Interviewer: The target is an SCP2 domain-containing protein from Alcaligenaceae, with this sequence: MIDIQESLAQLPERFNKKLYFVQHAKRLNTRFLLVSGDASYRIQILEGKVAAVQTGPFIMGEWDFCIRADEDTWQIFWSPAPPPGYHDVMALSKARRMSIQGNIYPFMSNLLYFKELLSTVRHPGATK

The starting minibinder is: DDEQDEDYVEFFVKGVKDKKKLENPDKEYLKKMMRKMWDVFAPAFMKVYGVKNFEELVKKVLN

Structure prediction before any mutation:
């Protein structure tokens, strides 16, 4: 089991050095929520870099979209060897184990970016 | 379910076309992104865009 808050807080340090992905998202400016059960985290991306990670709750906050699942789903998603379909947000969304809500355009137009961003939480130091 | 899948593929295709136009990334990057989405939503892509396989989708979206 991972500490979700601590792992997300390390994203600026761990993800922003992945220059290949940052460079493929230089026009990406968005804020999104990652929702794990009752906990929520707002992640701000400026020009492809993670600029801020804030812990909720957010009553009247601003964000473009959210990715919602219960904590158990996120823990399986971030486990070292997830079962087939559990390592991919779109597969989990199709299976109704995750939900993507709001203005999903930034997510859809940068699918590989977000896949790498979220995988950075799974294996800090061992990436796929 | 089917309507959500179709919305997802439509948003995705618009996003790919805009990324190609505005950022002009290499074609292999875009094809890799498209493959990931195709592996989950092939039936929706086939229905919405009238394509029979991934290669036809790539031609329709990136040409």
């Amino acid at each position: 089991m991972i500490d979700i808050q601590e792992s997300l807080a390390q994203l600026p340090e761990r993800f922003n050095k992945k220059l290949y992905f940052v460079q493929h998202a230089k026009r990406l400016n968005t804020r999104f929520l990652l929702v794990s059960g009752d906990a929520s985290y707002r992640i701000q991306i400026l020009e492809g870099k993670v600029a801020a990670v804030q812990t909720g709750p957010f009553i009247m906050g601003e964000w473009d979209f959210c990715i919602r699942a219960d904590e158990d789903t996120w823990q399986i998603f971030w486990s070292p060897a997830p079962p087939p379909g559990y390592h991919d947000v779109m597969a989990l969304s199709k299976a109704r184990r995750m939900s993507i809500q709001g203005n999903i355009y930034p997510f859809m137009s940068n699918l590989l970016y977000f896949k790498e961003l979220l995988s950075t939480v799974r294996h800090p130091g061992a990436t796929k | 379910d089917d309507e959500q899948d179709e919305d997802y593929v439509e948003f995705f295709v618009k996003g790919v076309k805009d990324k190609k136009k505005l950022e002009n990334p290499d074609k292999e990057y875009l094809k890799k992104m498209m493959r990931k989405m195709w592996d989950v939503f092939a039936p929706a892509f086939m229905k919405v865009y009238g394509v029979k396989n991934f290669e036809e989708l790539v031609k329709k979206v990136l040409n």

Designer: All structures and outcomes here come from computational prediction, with nothing measured.

Interviewer: What does Val40Thr do in the binder's second helix?

Designer: It is predicted to be deleterious. Val40 rests against the target's Met90, Ala91 and Lys94, while threonine keeps only Lys94. The two side chains are similar in size, so the hydroxyl probably suits this greasy patch less than a methyl does.

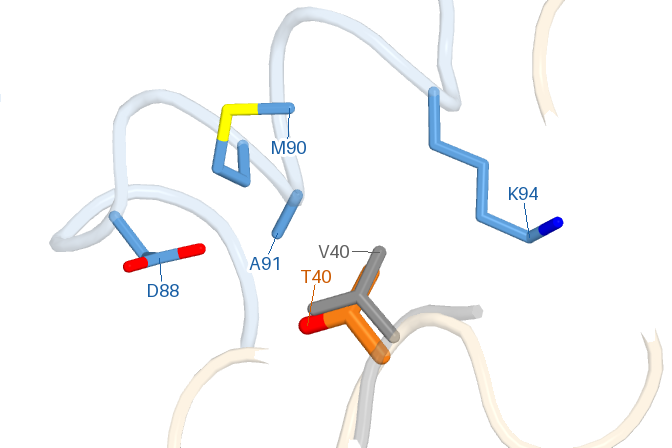
Val40Thr beside target Asp88, Met90, Ala91 and Lys94, with the old side chain gray, the new one orange and the target's residues blue. Here and below, any dashes link polar atoms that lie close in one sampled model; the text goes by what most predictions agree on, which may be fewer bonds.

Interviewer: What about Leu22Val + Glu23Asp + Tyr29Val?

Designer: Computed binding goes down sharply, and the binder has no reliable placement. Its loop residues Leu22 and Glu23 originally touch target Arg27, while Tyr29, in the second helix, lies against target Tyr20, His24 and Leu112. Losing that broad ring may matter, but all three side chains shrink together.

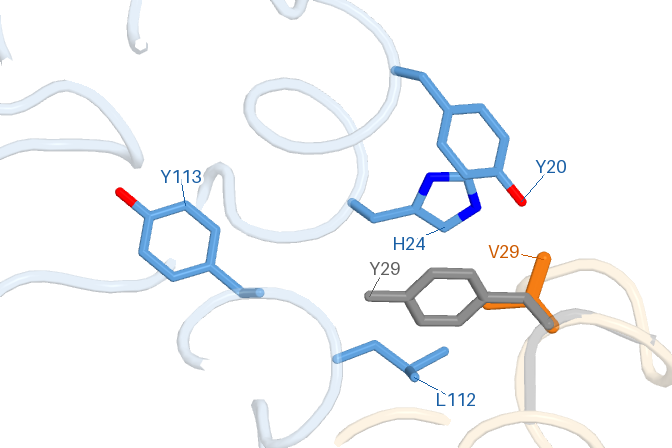
Tyr29Val, overlaid on the earlier pose, with target Tyr20, His24, Leu112 and Tyr113.

Interviewer: And Met33Ala, in the second helix?

Designer: That is predicted to be strongly deleterious. Met33 reaches along the target from Ser109 to Leu112. Alanine is presumably too short to cover that stretch, and the binding position becomes uncertain.

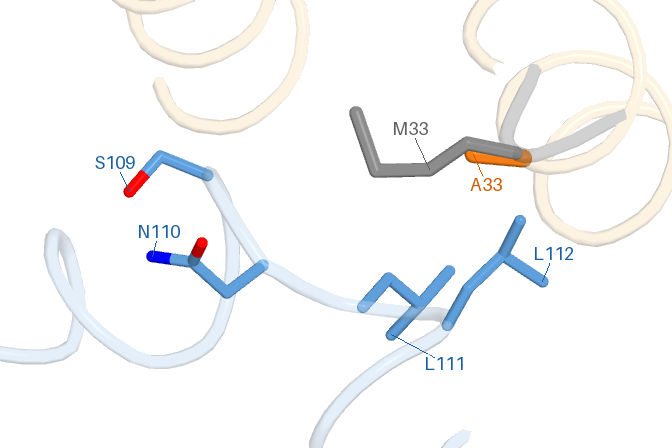
Met33Ala, overlaid on the earlier pose, with target Ser109, Asn110, Leu111 and Leu112.

Interviewer: How does Phe11Met fare in the first helix?

Designer: Computed binding goes down a long way. Phe11 covers the target's Ile104 and Met108, whereas the methionine meets Gln101, Gly102 and Ile104 in a different pose. The ring seems to help seat this version of the binder.

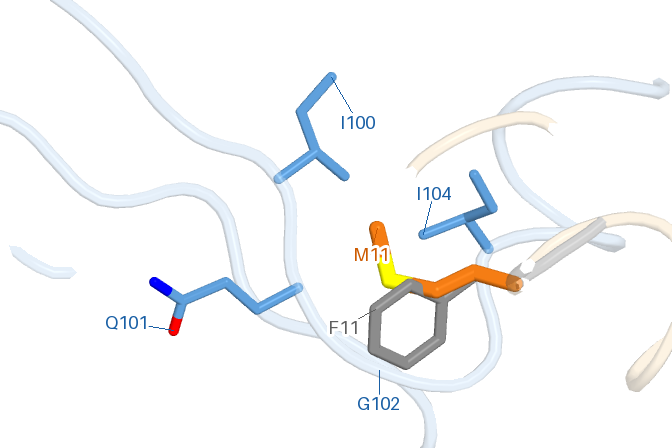
Phe11Met, with the old binder overlaid on the new pose, near target Ile100, Gln101, Gly102 and Ile104.

Interviewer: What happens with its neighbor, Phe12Tyr?

Designer: The mutation is predicted to be highly deleterious, leaving no dependable pose. Phe12 nestles against target Met108 and Leu111, where an added hydroxyl may lack room or a hydrogen-bonding partner.

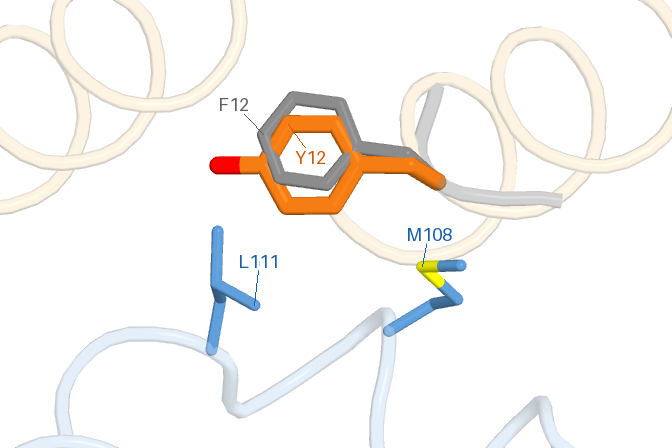
Phe12Tyr, overlaid on the earlier pose, with target Met108 and Leu111.

Interviewer: Take Lys14Phe + Lys19Ser + Met33His.

Designer: Computed binding goes down steeply, with no trustworthy placement. In the incumbent, still the starting design, Lys14 leans on target Tyr105, and Lys19 hydrogen-bonds to target Asn110 and the His24 backbone. Serine may fall short of those partners, or histidine may fit the Met33 site poorly. This candidate cannot separate the causes.

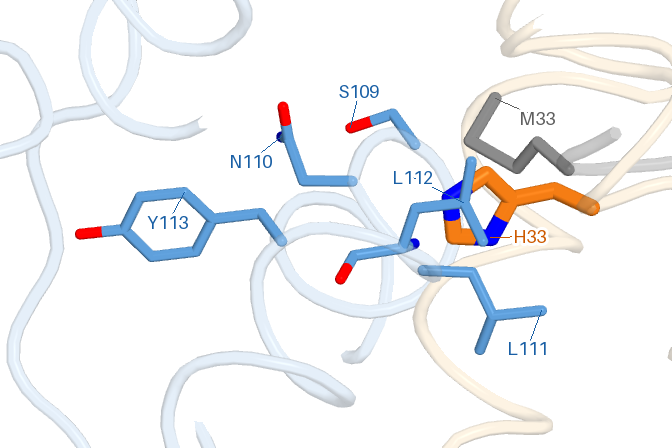
Met33His, overlaid on the earlier pose, with target Ser109, Asn110, Leu111, Leu112 and Tyr113.

Interviewer: What does Phe11Gln do?

Designer: It is predicted to be severely deleterious, and the binder finds no clear position. As with methionine, removing the ring from target Ile104 and Met108 appears to take away support that the starting design needs.

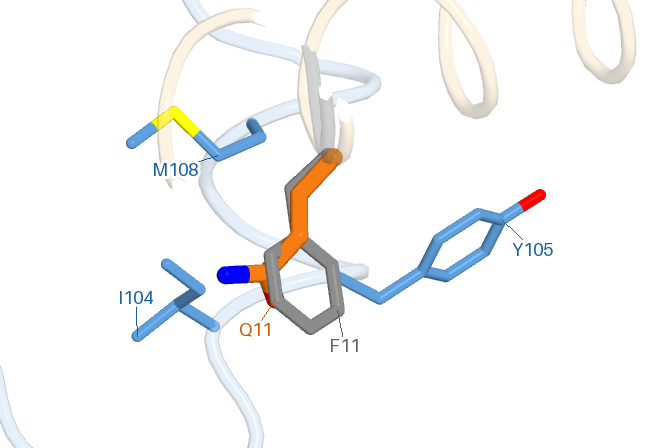
Phe11Gln, overlaid on the earlier pose, with target Ile104, Tyr105 and Met108.

Interviewer: And Phe41Ser, in the second helix?

Designer: Computed binding goes down heavily. Phe41 presses against target Met90 and Lys94, but serine makes no lasting contact. The binder shifts, its Val40 loses those same partners, and its Asp18 no longer rests on target Tyr105. The large hydrophobic ring likely acts as an anchor.

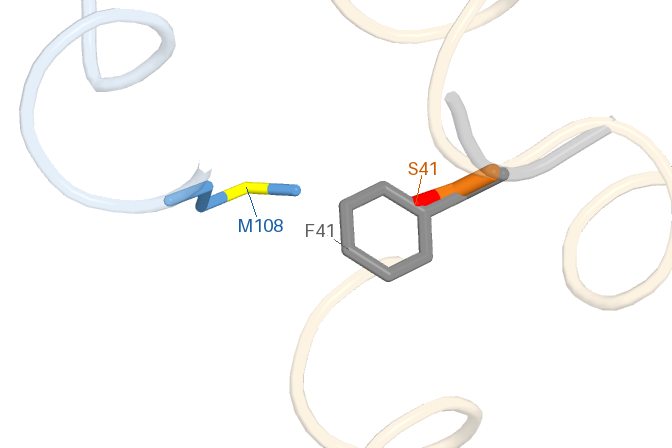
Phe41Ser, with the old binder overlaid on the new pose, and target Met108.

Interviewer: How about Lys36Glu, in the same helix?

Designer: Computed binding goes up, and this candidate becomes the incumbent. Lys36 sits against target Lys115, pairing two positive charges. Glutamate forms a salt bridge there and also touches target Leu112, so replacing repulsion with attraction is the likely reason.

Elsewhere, the binder's Asp1 and Asp5 engage target Arg96, and its Tyr8 hydrogen-bonds to the target's Ile100 backbone, although its Glu23 leaves target Arg27.

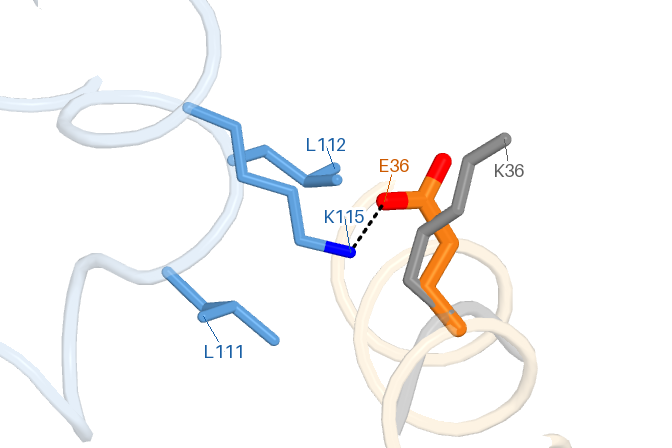
Lys36Glu with target Leu111, Leu112 and Lys115.

Interviewer: With Glu36 in place, what comes of Asp5Trp + Tyr8Met + Val40Trp?

Designer: The combination is predicted to be deleterious. In the first helix, Trp5 touches target Ser93 and Lys94 but gives up the aspartate's salt bridges to Lys94 and Arg96. Met8 retains target Ile104 and Met108, losing Met90 and the hydrogen bond to Ile100.

Trp40 gains a hydrogen bond to target Asp88, but that acid is now close to the binder's like-charged Glu36. The polar losses may outweigh the gain, though no single mutation can be blamed.

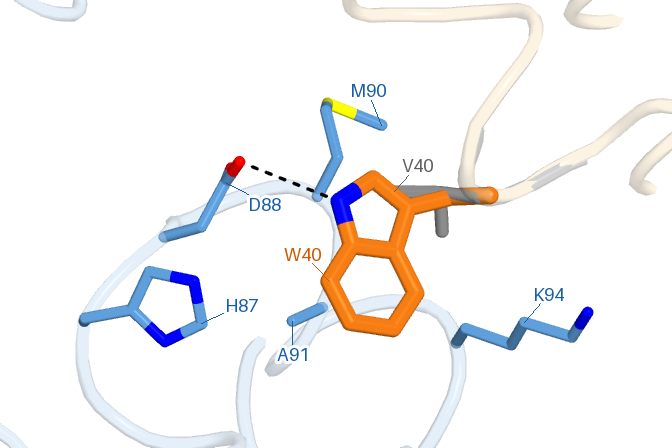
Val40Trp with target His87, Asp88, Met90, Ala91 and Lys94.

Interviewer: What is the outcome of Asp1Ser + Phe11Gln + Met33Gln?

Designer: Together they are predicted to be beneficial, and all three carry forward. Gln33 stays against target Leu111 and Leu112 and adds hydrogen bonds to their backbone, plausibly by combining methionine's reach with a polar tip. Ser1, at the binder's N-terminus, loses a salt bridge to target Arg96 but keeps its backbone hydrogen bond. Gln11 still touches target Ile104 and Met108, though not Tyr105.

The binder's Gln4 also gains a hydrogen bond to target Ser99, and its Lys19 switches from the target's His24 backbone to that of Ser109. Phe11Gln alone is strongly deleterious in the starting design's prediction, so Glu36 or the accompanying mutations may make the ring dispensable. None of the three can be credited individually.

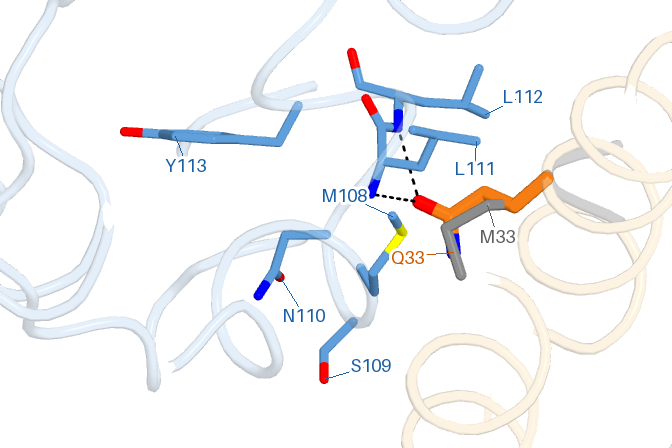
Met33Gln with target Met108, Ser109, Asn110, Leu111, Leu112 and Tyr113.

Interviewer: What does Gln4Met do in the first helix?

Designer: It is predicted to be neutral, so Gln4 stays. Glutamine hydrogen-bonds to target Arg96 and Ser99, while methionine simply lies against Arg96. Either those bonds contribute little or the new packing compensates.

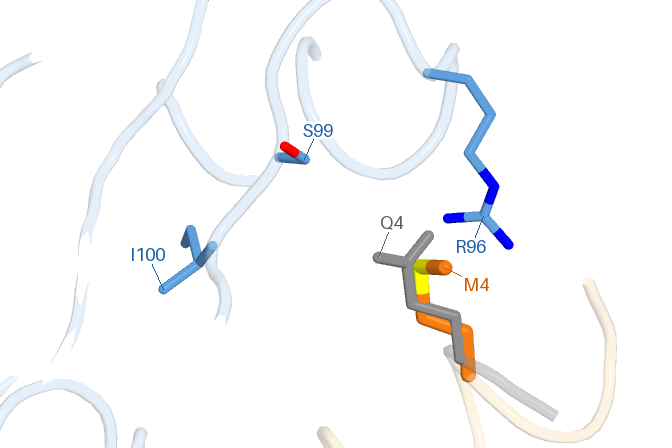
Gln4Met with target Arg96, Ser99 and Ile100.

Interviewer: And Phe12Leu?

Designer: Computed binding is essentially unchanged, and the incumbent keeps Phe12. Both side chains contact target Met108, and the binder's Gln33 picks up target Asn110 and a hydrogen bond to the Ser109 backbone. Set beside tyrosine, this suggests a preference for a purely nonpolar group, although the two are tested in different backgrounds.

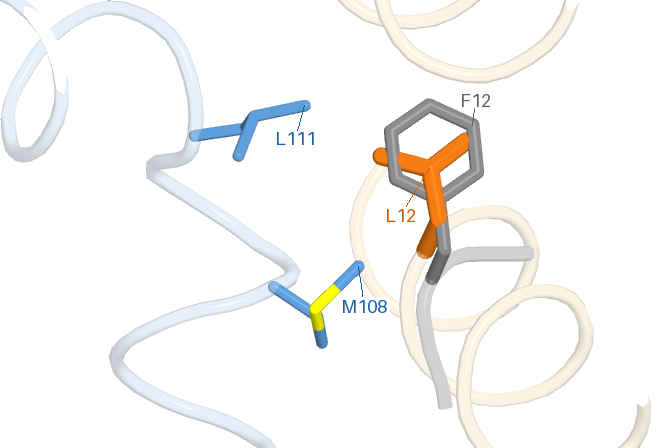
Phe12Leu with target Met108 and Leu111.

Interviewer: How does Gln4Asn + Tyr8His + Tyr29Ala compare?

Designer: Computed binding goes down markedly. Asn4 loses the hydrogen bonds and only grazes target Arg96. His8 keeps target Ile104 and Met108 but loses Met90, Ser93 and Ile100. Ala29 leaves target Tyr20 and His24 and scarcely reaches Leu112. The binder's Asp26 also loses its bond to target His24, and Gln33 loses part of its hold.

Since position 4 tolerates losing its hydrogen bonds, the tyrosines are the likelier cause, though neither is changed alone.

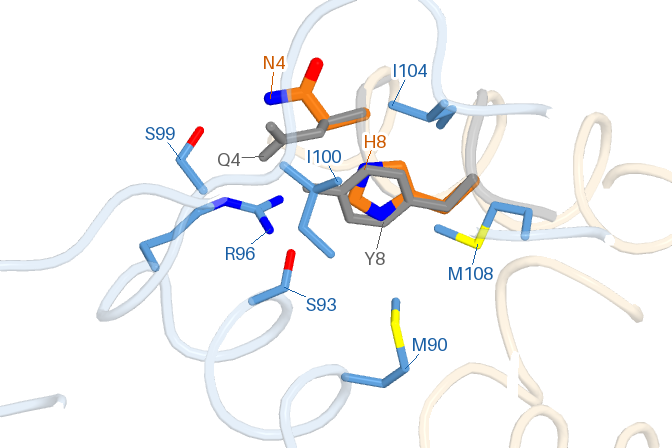
Tyr8His and Gln4Asn with target Met90, Ser93, Arg96, Ser99, Ile100, Ile104 and Met108.

Interviewer: What about Leu22Val by itself?

Designer: This loop mutation is predicted to be neutral and is not kept. Valine loses leucine's steady contact with target Arg27, which apparently matters little. That points toward Tyr29Val or Glu23Asp in the earlier triple mutation, allowing for the changed background.

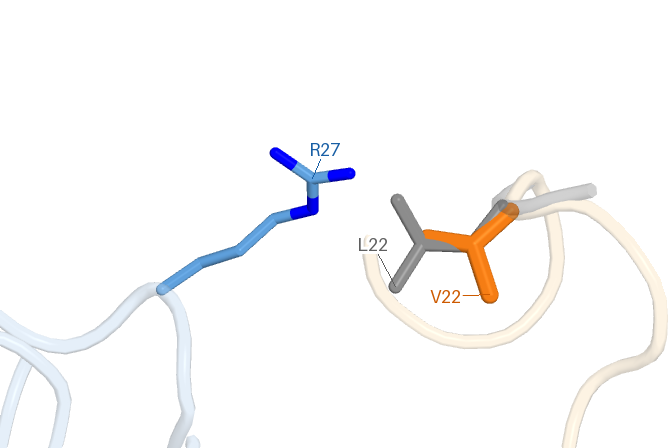
Leu22Val with target Arg27.

Interviewer: And Lys32Glu, in the second helix?

Designer: Computed binding stays about level, so Lys32 remains. Either side chain rests against target Leu112. Unlike position 36, this one contacts no charged partner, which may explain why reversing the charge has so little effect.

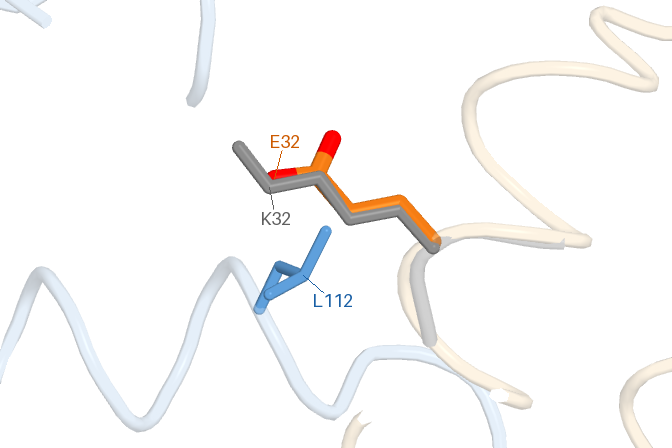
Lys32Glu with target Leu112.

Interviewer: Which design comes out best?

Designer: The one carrying Asp1Ser + Phe11Gln + Met33Gln + Lys36Glu. Its computed binding is far above the starting design's, and its interface is predicted with confidence. Its sequence is: SDEQDEDYVEQFVKGVKDKKKLENPDKEYLKKQMREMWDVFAPAFMKVYGVKNFEELVKKVLN

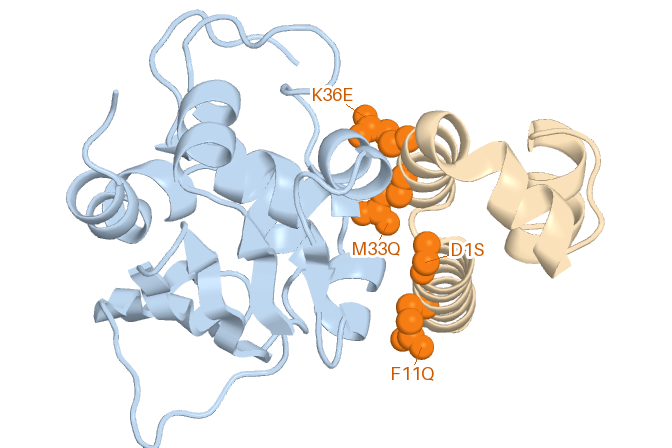
The whole final complex, with the target pale blue, the binder pale orange and side chains that differ from the start as orange spheres.

Interviewer: What does this target want from a binder?

Designer: The predictions favor hydrophobic cover over the target's Met90, Ile104, Met108, Leu111 and Leu112. On the binder, that means phenylalanine or leucine at 12, valine at 40 and a bulky ring at 41, alongside Met37, which is never varied. Tyr8 and Tyr29 make broad contacts and look worth keeping, though that evidence comes from combined mutations.

Around this core, the predictions favor an acid at binder position 36 facing target Lys115, and probably Asp5 facing target Lys94 and Arg96. Position 33 appears to need a long side chain, with glutamine able to bond to the target's backbone. Positions 4, 22 and 32 tolerate their single substitutions.

They disfavor a positive charge opposite target Lys115, hydroxyls at binder positions 12 and 40, and small residues at 33, 41 and probably 29. Removing the Phe11 ring is also disfavored in the starting design, and is tolerated only alongside the other retained mutations.